User: The target is a globin domain-containing protein from Arachis: MEFTEEQEALVVNSWDVLKNNSADLGLKFFLKIFSAAPAATALFSYLKDSKVPLDQNPKLKTHATIVFVMIGESAIQLRKTGKAMDESDLKHLGAVHFKFGVLHEHFQVARKALLETIKEGGGELWSPALSNAWGVAYDHLVASIESQIK

The starting nanobody, numbered sequentially rather than by an antibody scheme, is: QVQLVETGGGLVQAGGSLRLSCAASGSTSSIREMGWFRQAPGKEREFVATIFWRFGITYYADSVKGRFTISRDNGKNMVYLQMHSLKPEDTAIYYCAAALWLALGEEEDYDYWGQGTQVTVSS

Structure prediction before any mutation:
Amino acid sequence: MEFTEEQEALVVNSWDVLKNNSADLGLKFFLKIFSAAPAATALFSYLKDSKVPLDQNPKLKTHATIVFVMIGESAIQLRKTGKAMDESDLKHLGAVHFKFGVLHEHFQVARKALLETIKEGGGELWSPALSNAWGVAYDHLVASIESQIK
Amino acid sequence: QVQLVETGGGLVQAGGSLRLSCAASGSTSSIREMGWFRQAPGKEREFVATIFWRFGITYYADSVKGRFTISRDNGKNMVYLQMHSLKPEDTAIYYCAAALWLALGEEEDYDYWGQGTQVTVSS
């Protein structure tokens, strides 16, 4: 899973635009995950007894912002250093995903949700090439996290 | 383990400002979130603000939005609560809390707690 120079440029340039809307895009990203896999809401304690619709839940929006920003920043780090994250962060993320029983299939649901979110949020920057570039970055990140789940 | 020590509490007049500090020691590299809770006399402990260990992402209770700012040292060992436009209803013991996992204001999800520092806002 290697970046081409063109893919790296597409990711870097688009992230500058996407990160400025990271709260709204992050929320959209998570809502797409829950639409595709409604059972995933059970993984989030703050959703269990909430009386607020998902799209109005400020804790969900904050959590989703964190995850969206982590994905984008890992893609930038991958370009700069060849690694999506440092070893300690990957070990932590591996442990968290293991604790909550996250499987490869959950990462694949999230992959589709992410690329759809980028399509909706990318505006005039979006292209099939941009989508492919983010898919490669995401796949590298997920492979790195999954290597810590063993 | 992790120890949390709050400082900076005191007496201040309504409309005034105060800055609380929380120093974390021990196994701090495992912390992923730090925040503040408060407990007024006769009331349940309530969430105030929290900050994620990277990217400057924060979350605030509605009652303090626009008046309080949470921040941290880049080293993850210090967290601050800058309080402005203080009101008598802000009078409480303020507790620092830290989580090994993402807690987002859910009191039961914080793993470590400080002893608290008193803030008193006079009318």

Model: All structures and binding effects described here are computed predictions, not laboratory measurements.

User: Binder Leu104, in CDR3, rests against target Tyr46, Thr62 and His63. What does Leu104Tyr do?

Model: The variant is predicted to bind far more weakly. It has no reliable placement on the target, perhaps because tyrosine is too bulky for this spot.

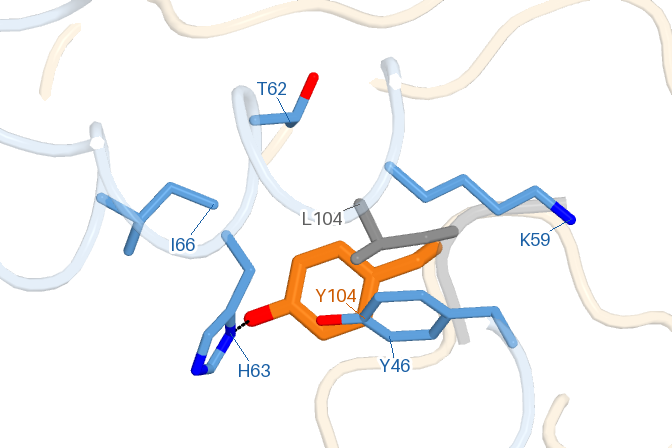
Leu104Tyr, with the old side chain gray, the new one orange, and target Tyr46, Lys59, Thr62, His63 and Ile66 blue. Throughout, dashed lines are the polar contacts of just the one model drawn; some don't hold up in repeat predictions, and the text doesn't count them.

User: What about Ile57Thr in CDR2, where isoleucine touches target Thr65, Ile66 and Val69?

Model: Predicted binding is much weaker. Thr57 keeps only target Ile66, suggesting that a smaller, more polar side chain covers this largely nonpolar helix surface poorly.

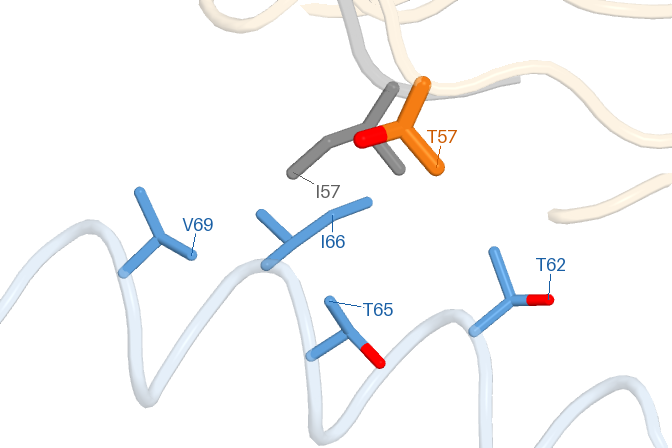
Ile57Thr beside target Thr62, Thr65, Ile66 and Val69.

User: CDR2's Arg54 forms a salt bridge with target Asp89. How does Arg54Ile fare?

Model: It is predicted to bind far more weakly. The pose shifts, with Ile54 against target Met70, Met85 and Asp89. That packing apparently cannot replace the charge pair.

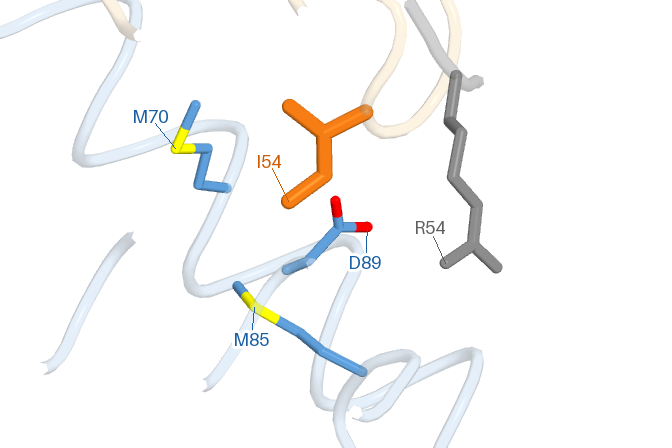
Arg54Ile near target Met70, Met85 and Asp89, with the old binder laid onto the new pose.

User: And Leu104Gly, removing the side chain that meets target Tyr46, Thr62 and His63?

Model: Much weaker binding is predicted, and no dependable pose emerges. Glycine probably gives up the packing and loosens the loop.

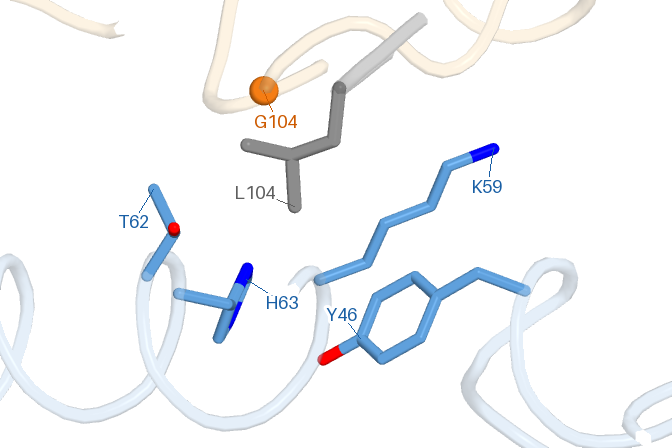
Leu104Gly with target Tyr46, Lys59, Thr62 and His63.

User: CDR3's Asp109 hydrogen-bonds to target Ser45. What happens when Asp109Lys reverses its charge?

Model: This variant is predicted to bind more tightly and replaces the starting design as the reference, the basis for further swaps and comparisons. Lys109 still bonds to target Ser45, and binder Glu106 now does too. The extra bond may help, as may reduced repulsion within an acidic loop.

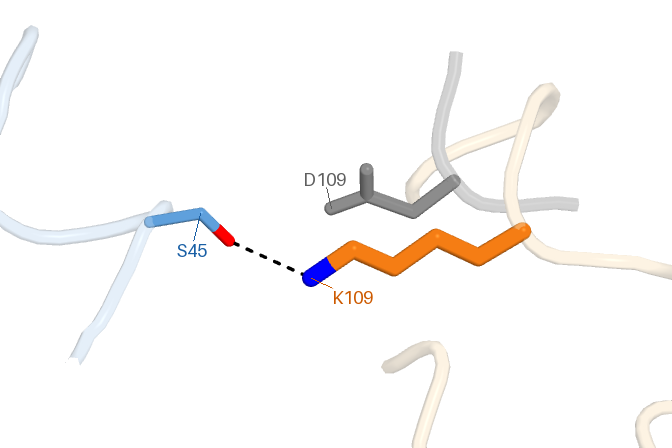
Asp109Lys next to target Ser45.

User: CDR2's Phe52 lies against target Ile66 and Met70. What comes of Phe52Tyr?

Model: Predicted binding is about the same, so the reference keeps Phe52. Tyr52 touches only target Ile66. Binder Arg54 gains a hydrogen bond to target Gln77, possibly offset by binder Leu102 and Leu104 losing target Ile66 and Tyr46, respectively.

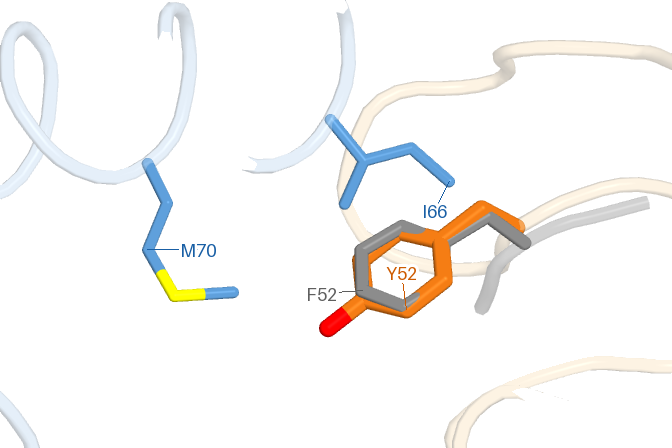
Phe52Tyr beside target Ile66 and Met70.

User: How about Leu104Phe, replacing the leucine by target Tyr46, Thr62 and His63?

Model: The nanobody is predicted to bind far more weakly. Phe104 touches target Thr62 and His63 but not Tyr46, and binder Leu102 loses target His63. Given the tyrosine and glycine results, leucine's size and shape seem to matter beyond hydrophobicity.

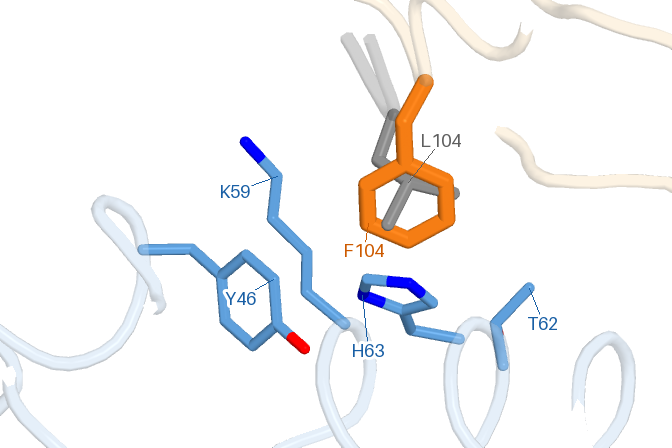
Leu104Phe among target Tyr46, Lys59, Thr62 and His63.

User: In the reference, CDR1's Arg32 pairs with target Asp89 and leans on His92. What does Arg32Tyr give?

Model: It is predicted to bind more weakly. Tyr32 touches both target residues, but a hydrogen bond replaces the salt bridge to Asp89, which likely prefers a positive partner.

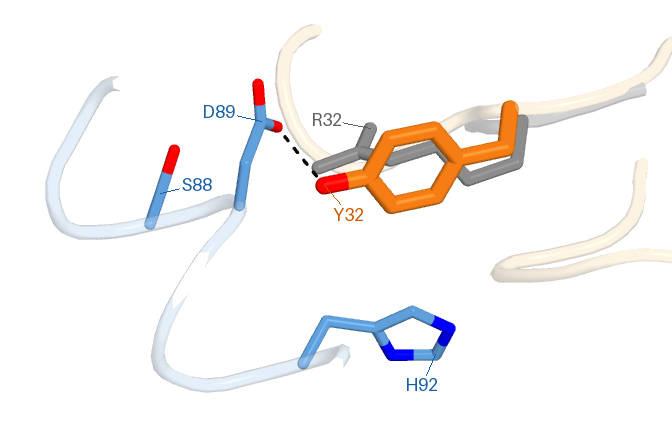
Arg32Tyr with target Ser88, Asp89 and His92.

User: In CDR3, Trp101 contacts target His92 and Val96, while Leu102 contacts target His63 and Ile66. What about Trp101Ala with Leu102Ile?

Model: Tighter binding is predicted, and both swaps enter the reference. Ala101 only grazes target His92, Ile102 keeps leucine's partners, and binder Tyr59 gains target Thr62. The large ring appears dispensable, and the loop may settle better, but neither swap can be credited alone.

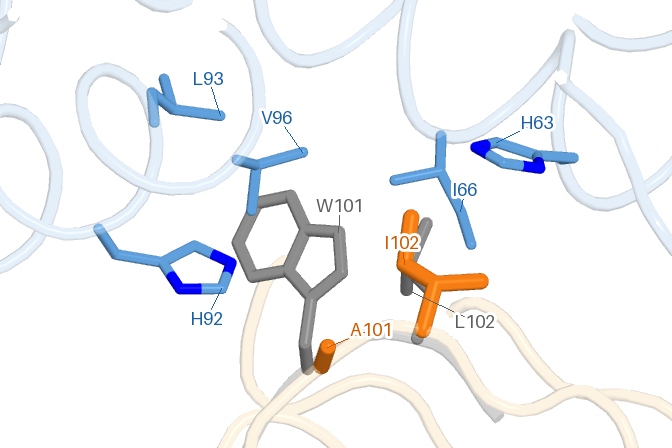
Trp101Ala and Leu102Ile with target His63, Ile66, His92, Leu93 and Val96.

User: Binder Ile102 now sits against target His63 and Ile66. What follows from Ile102Ser?

Model: The variant is predicted to bind much more weakly. Ser102 scarcely reaches target His63, which binder Leu104 also loses. Small, polar serine probably leaves this patch unfilled.

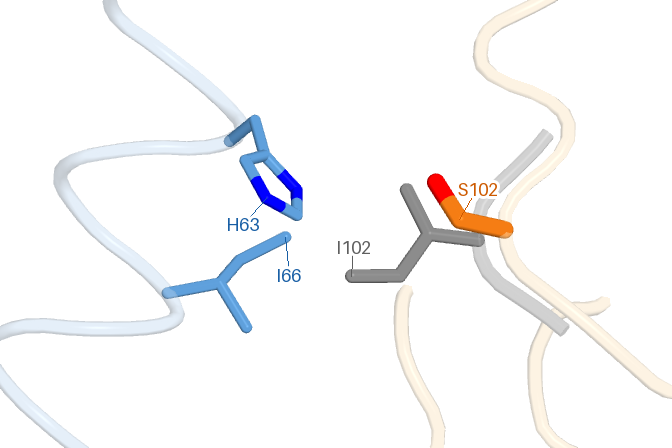
Ile102Ser beside target His63 and Ile66.

User: CDR2's Phe55 covers target Val69, Met70 and Glu73. How does Phe55Tyr compare?

Model: Predicted binding hardly changes, and Phe55 stays. Tyrosine keeps the same partners, suggesting that the ring does the work. Binder Arg54 adds a salt bridge to target Asp86 without evident benefit.

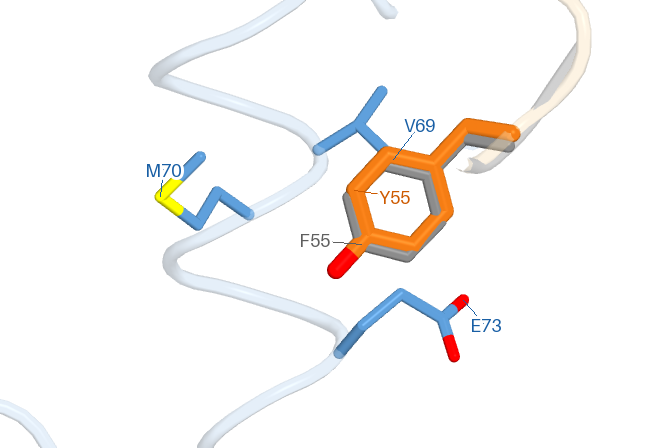
Phe55Tyr against target Val69, Met70 and Glu73.

User: What of Phe52Leu with Tyr59Gln? These CDR2 rings touch target Ile66 and Met70, and target Pro58, Lys59 and Thr62, respectively.

Model: Together they give far weaker predicted binding, with no trustworthy pose. Losing two aromatic surfaces may undermine CDR2's packing, though their separate effects are unknown.

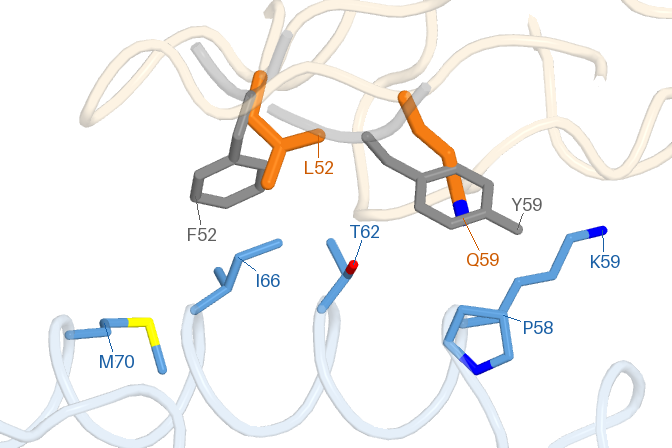
Phe52Leu and Tyr59Gln with target Pro58, Lys59, Thr62, Ile66 and Met70.

User: And Thr58Ser, at a CDR2 residue that just brushes target Thr62?

Model: It is predicted to bind about as tightly, so the reference stands. Ser58 remains peripheral, and a new backbone hydrogen bond from binder Leu104 to target Lys59 makes no apparent difference.

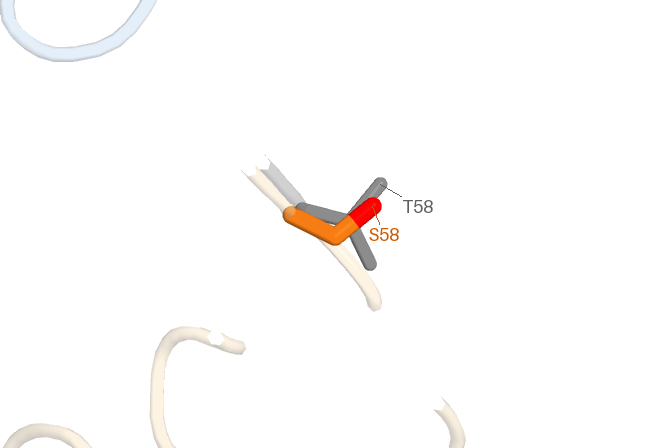
Thr58Ser, with no target residue close enough to draw.

User: What does Ile102Ala do where isoleucine meets target His63 and Ile66?

Model: Predicted binding weakens sharply. Ala102 only skims target His63. Since alanine is nonpolar, lost bulk is the likelier explanation for both this result and serine's.

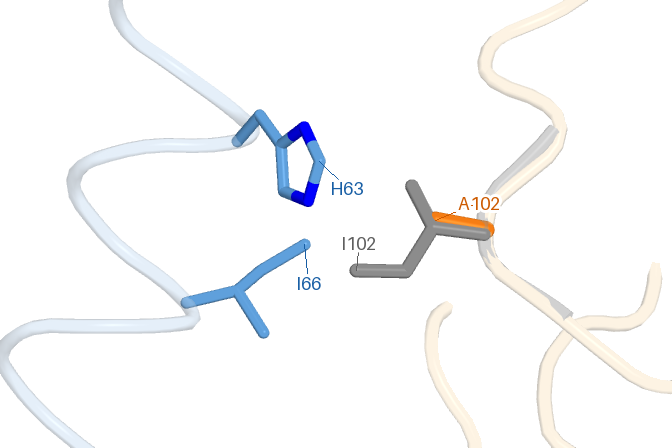
Ile102Ala near target His63 and Ile66.

User: CDR3's Leu100 has only glancing contact with target His92. What about Leu100Ser?

Model: The prediction is essentially unchanged, and Leu100 is retained. Serine's contact is equally marginal, so this side chain probably contributes little.

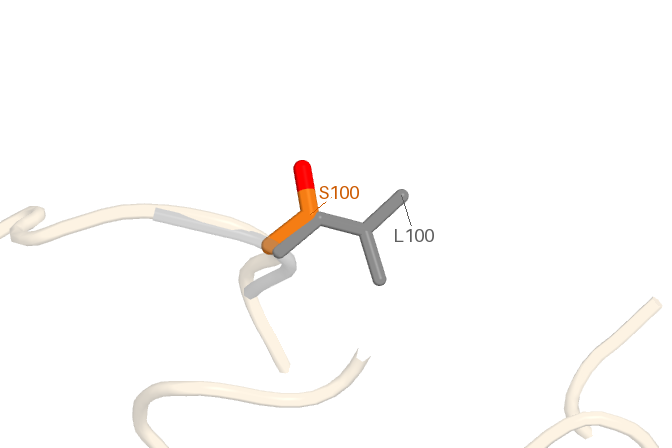
Leu100Ser, with no target residue near enough to show.

User: Binder Ile102 touches target His63 and Ile66, and CDR3's Glu106 hydrogen-bonds to target Ser45. How do Ile102Ser and Glu106Pro fare together?

Model: This variant is predicted to bind far more weakly. Pro106 meets target Phe44 and Phe100 and bonds to target Ser45 backbone to backbone, but Ser102 hardly reaches its partners and binder Lys109 loses its hydrogen bond. Ile102Ser alone already causes a large predicted loss, so proline fails to rescue it but is not necessarily harmful.

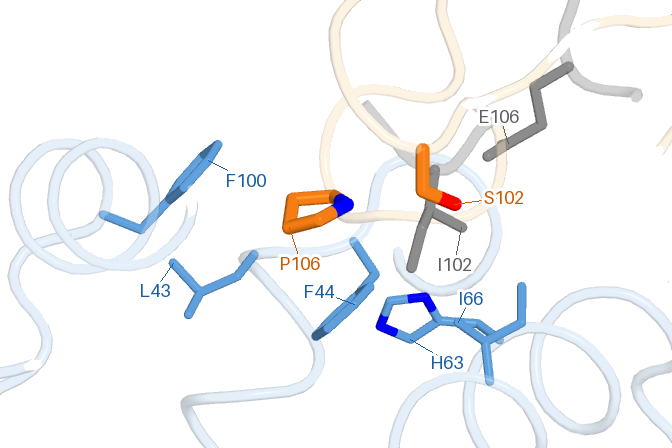
Ile102Ser and Glu106Pro near target Leu43, Phe44, His63, Ile66 and Phe100, with the old binder laid onto the new pose.

User: What does Phe52Tyr do in the present reference, where phenylalanine still contacts target Ile66 and Met70?

Model: Here it is predicted to bind more tightly and becomes the reference. Tyr52 keeps both partners this time, and binder Arg54 again gains a hydrogen bond to target Gln77. The intervening swaps, Trp101Ala and Leu102Ile, may let tyrosine fit without sacrificing other packing.

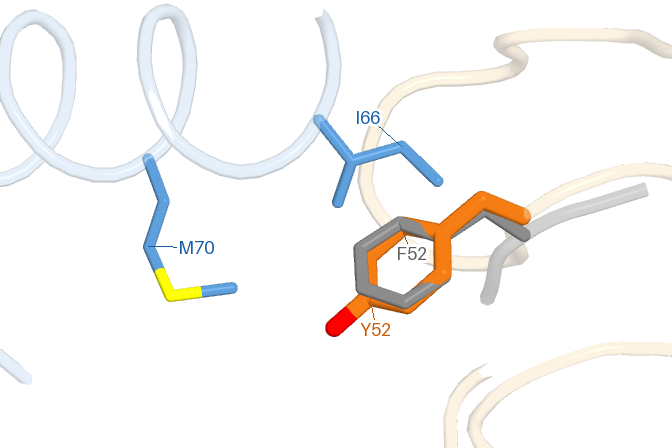
Phe52Tyr with target Ile66 and Met70.

User: With Tyr52 in the binder, what about Phe55Tyr, at the ring facing target Val69, Met70 and Glu73?

Model: Predicted binding stays level, and the swap is not kept. Tyr55 holds the same partners, again suggesting that either ring serves, although binder Tyr52 loses target Met70 and binder Arg54 loses target Gln77.

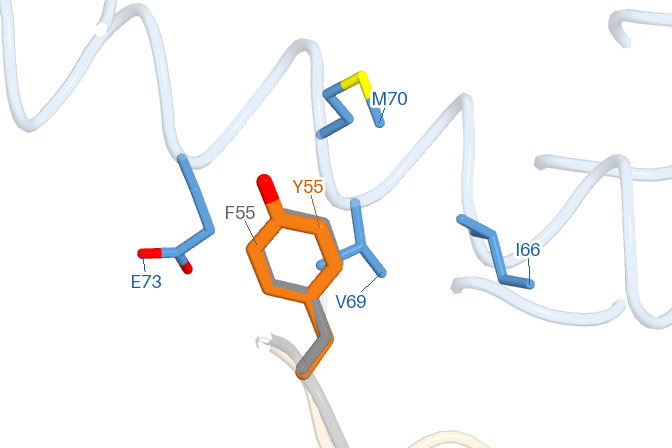
Phe55Tyr beside target Ile66, Val69, Met70 and Glu73.

User: Which design is best overall?

Model: The one carrying Phe52Tyr, Trp101Ala, Leu102Ile and Asp109Lys, which has a confidently modelled interface and is predicted to bind far more tightly than the start: QVQLVETGGGLVQAGGSLRLSCAASGSTSSIREMGWFRQAPGKEREFVATIYWRFGITYYADSVKGRFTISRDNGKNMVYLQMHSLKPEDTAIYYCAAALAIALGEEEKYDYWGQGTQVTVSS

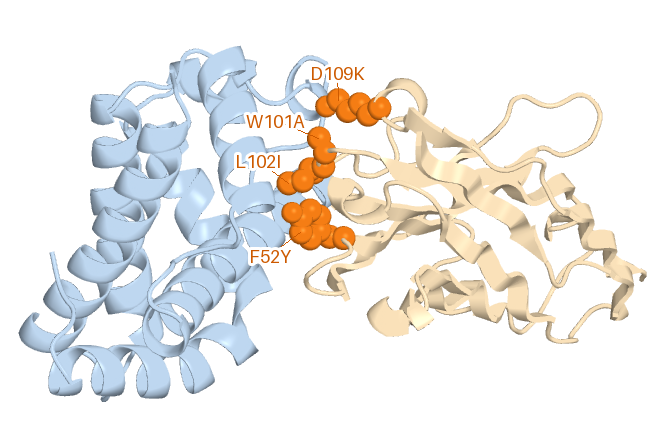
The final complex, with the target pale blue, the binder pale orange and the changed side chains as orange spheres.

User: What does this target want from a binder?

Model: The predictions favor close-fitting, largely nonpolar side chains along the target's helical surface from Pro58 to Glu73. In CDR2, that means tyrosine at 52 alongside the revised CDR3, phenylalanine or tyrosine at 55, isoleucine at 57 and probably tyrosine at 59. In CDR3, it means a branched aliphatic residue at 102 and leucine at 104, both against target His63.

Around that core, they favor binder Arg32 and Arg54 paired with target Asp89, and binder Glu106 and Lys109 hydrogen-bonded to target Ser45. Binder positions 58 and 100 tolerate serine, and 101 can be alanine, at least beside Ile102.

The binder changes to avoid, by these predictions, are shrinking 57 or 102, placing an aromatic ring or glycine at 104, removing the positive charge at 32 or 54, and stripping the rings from 52 and 59 together.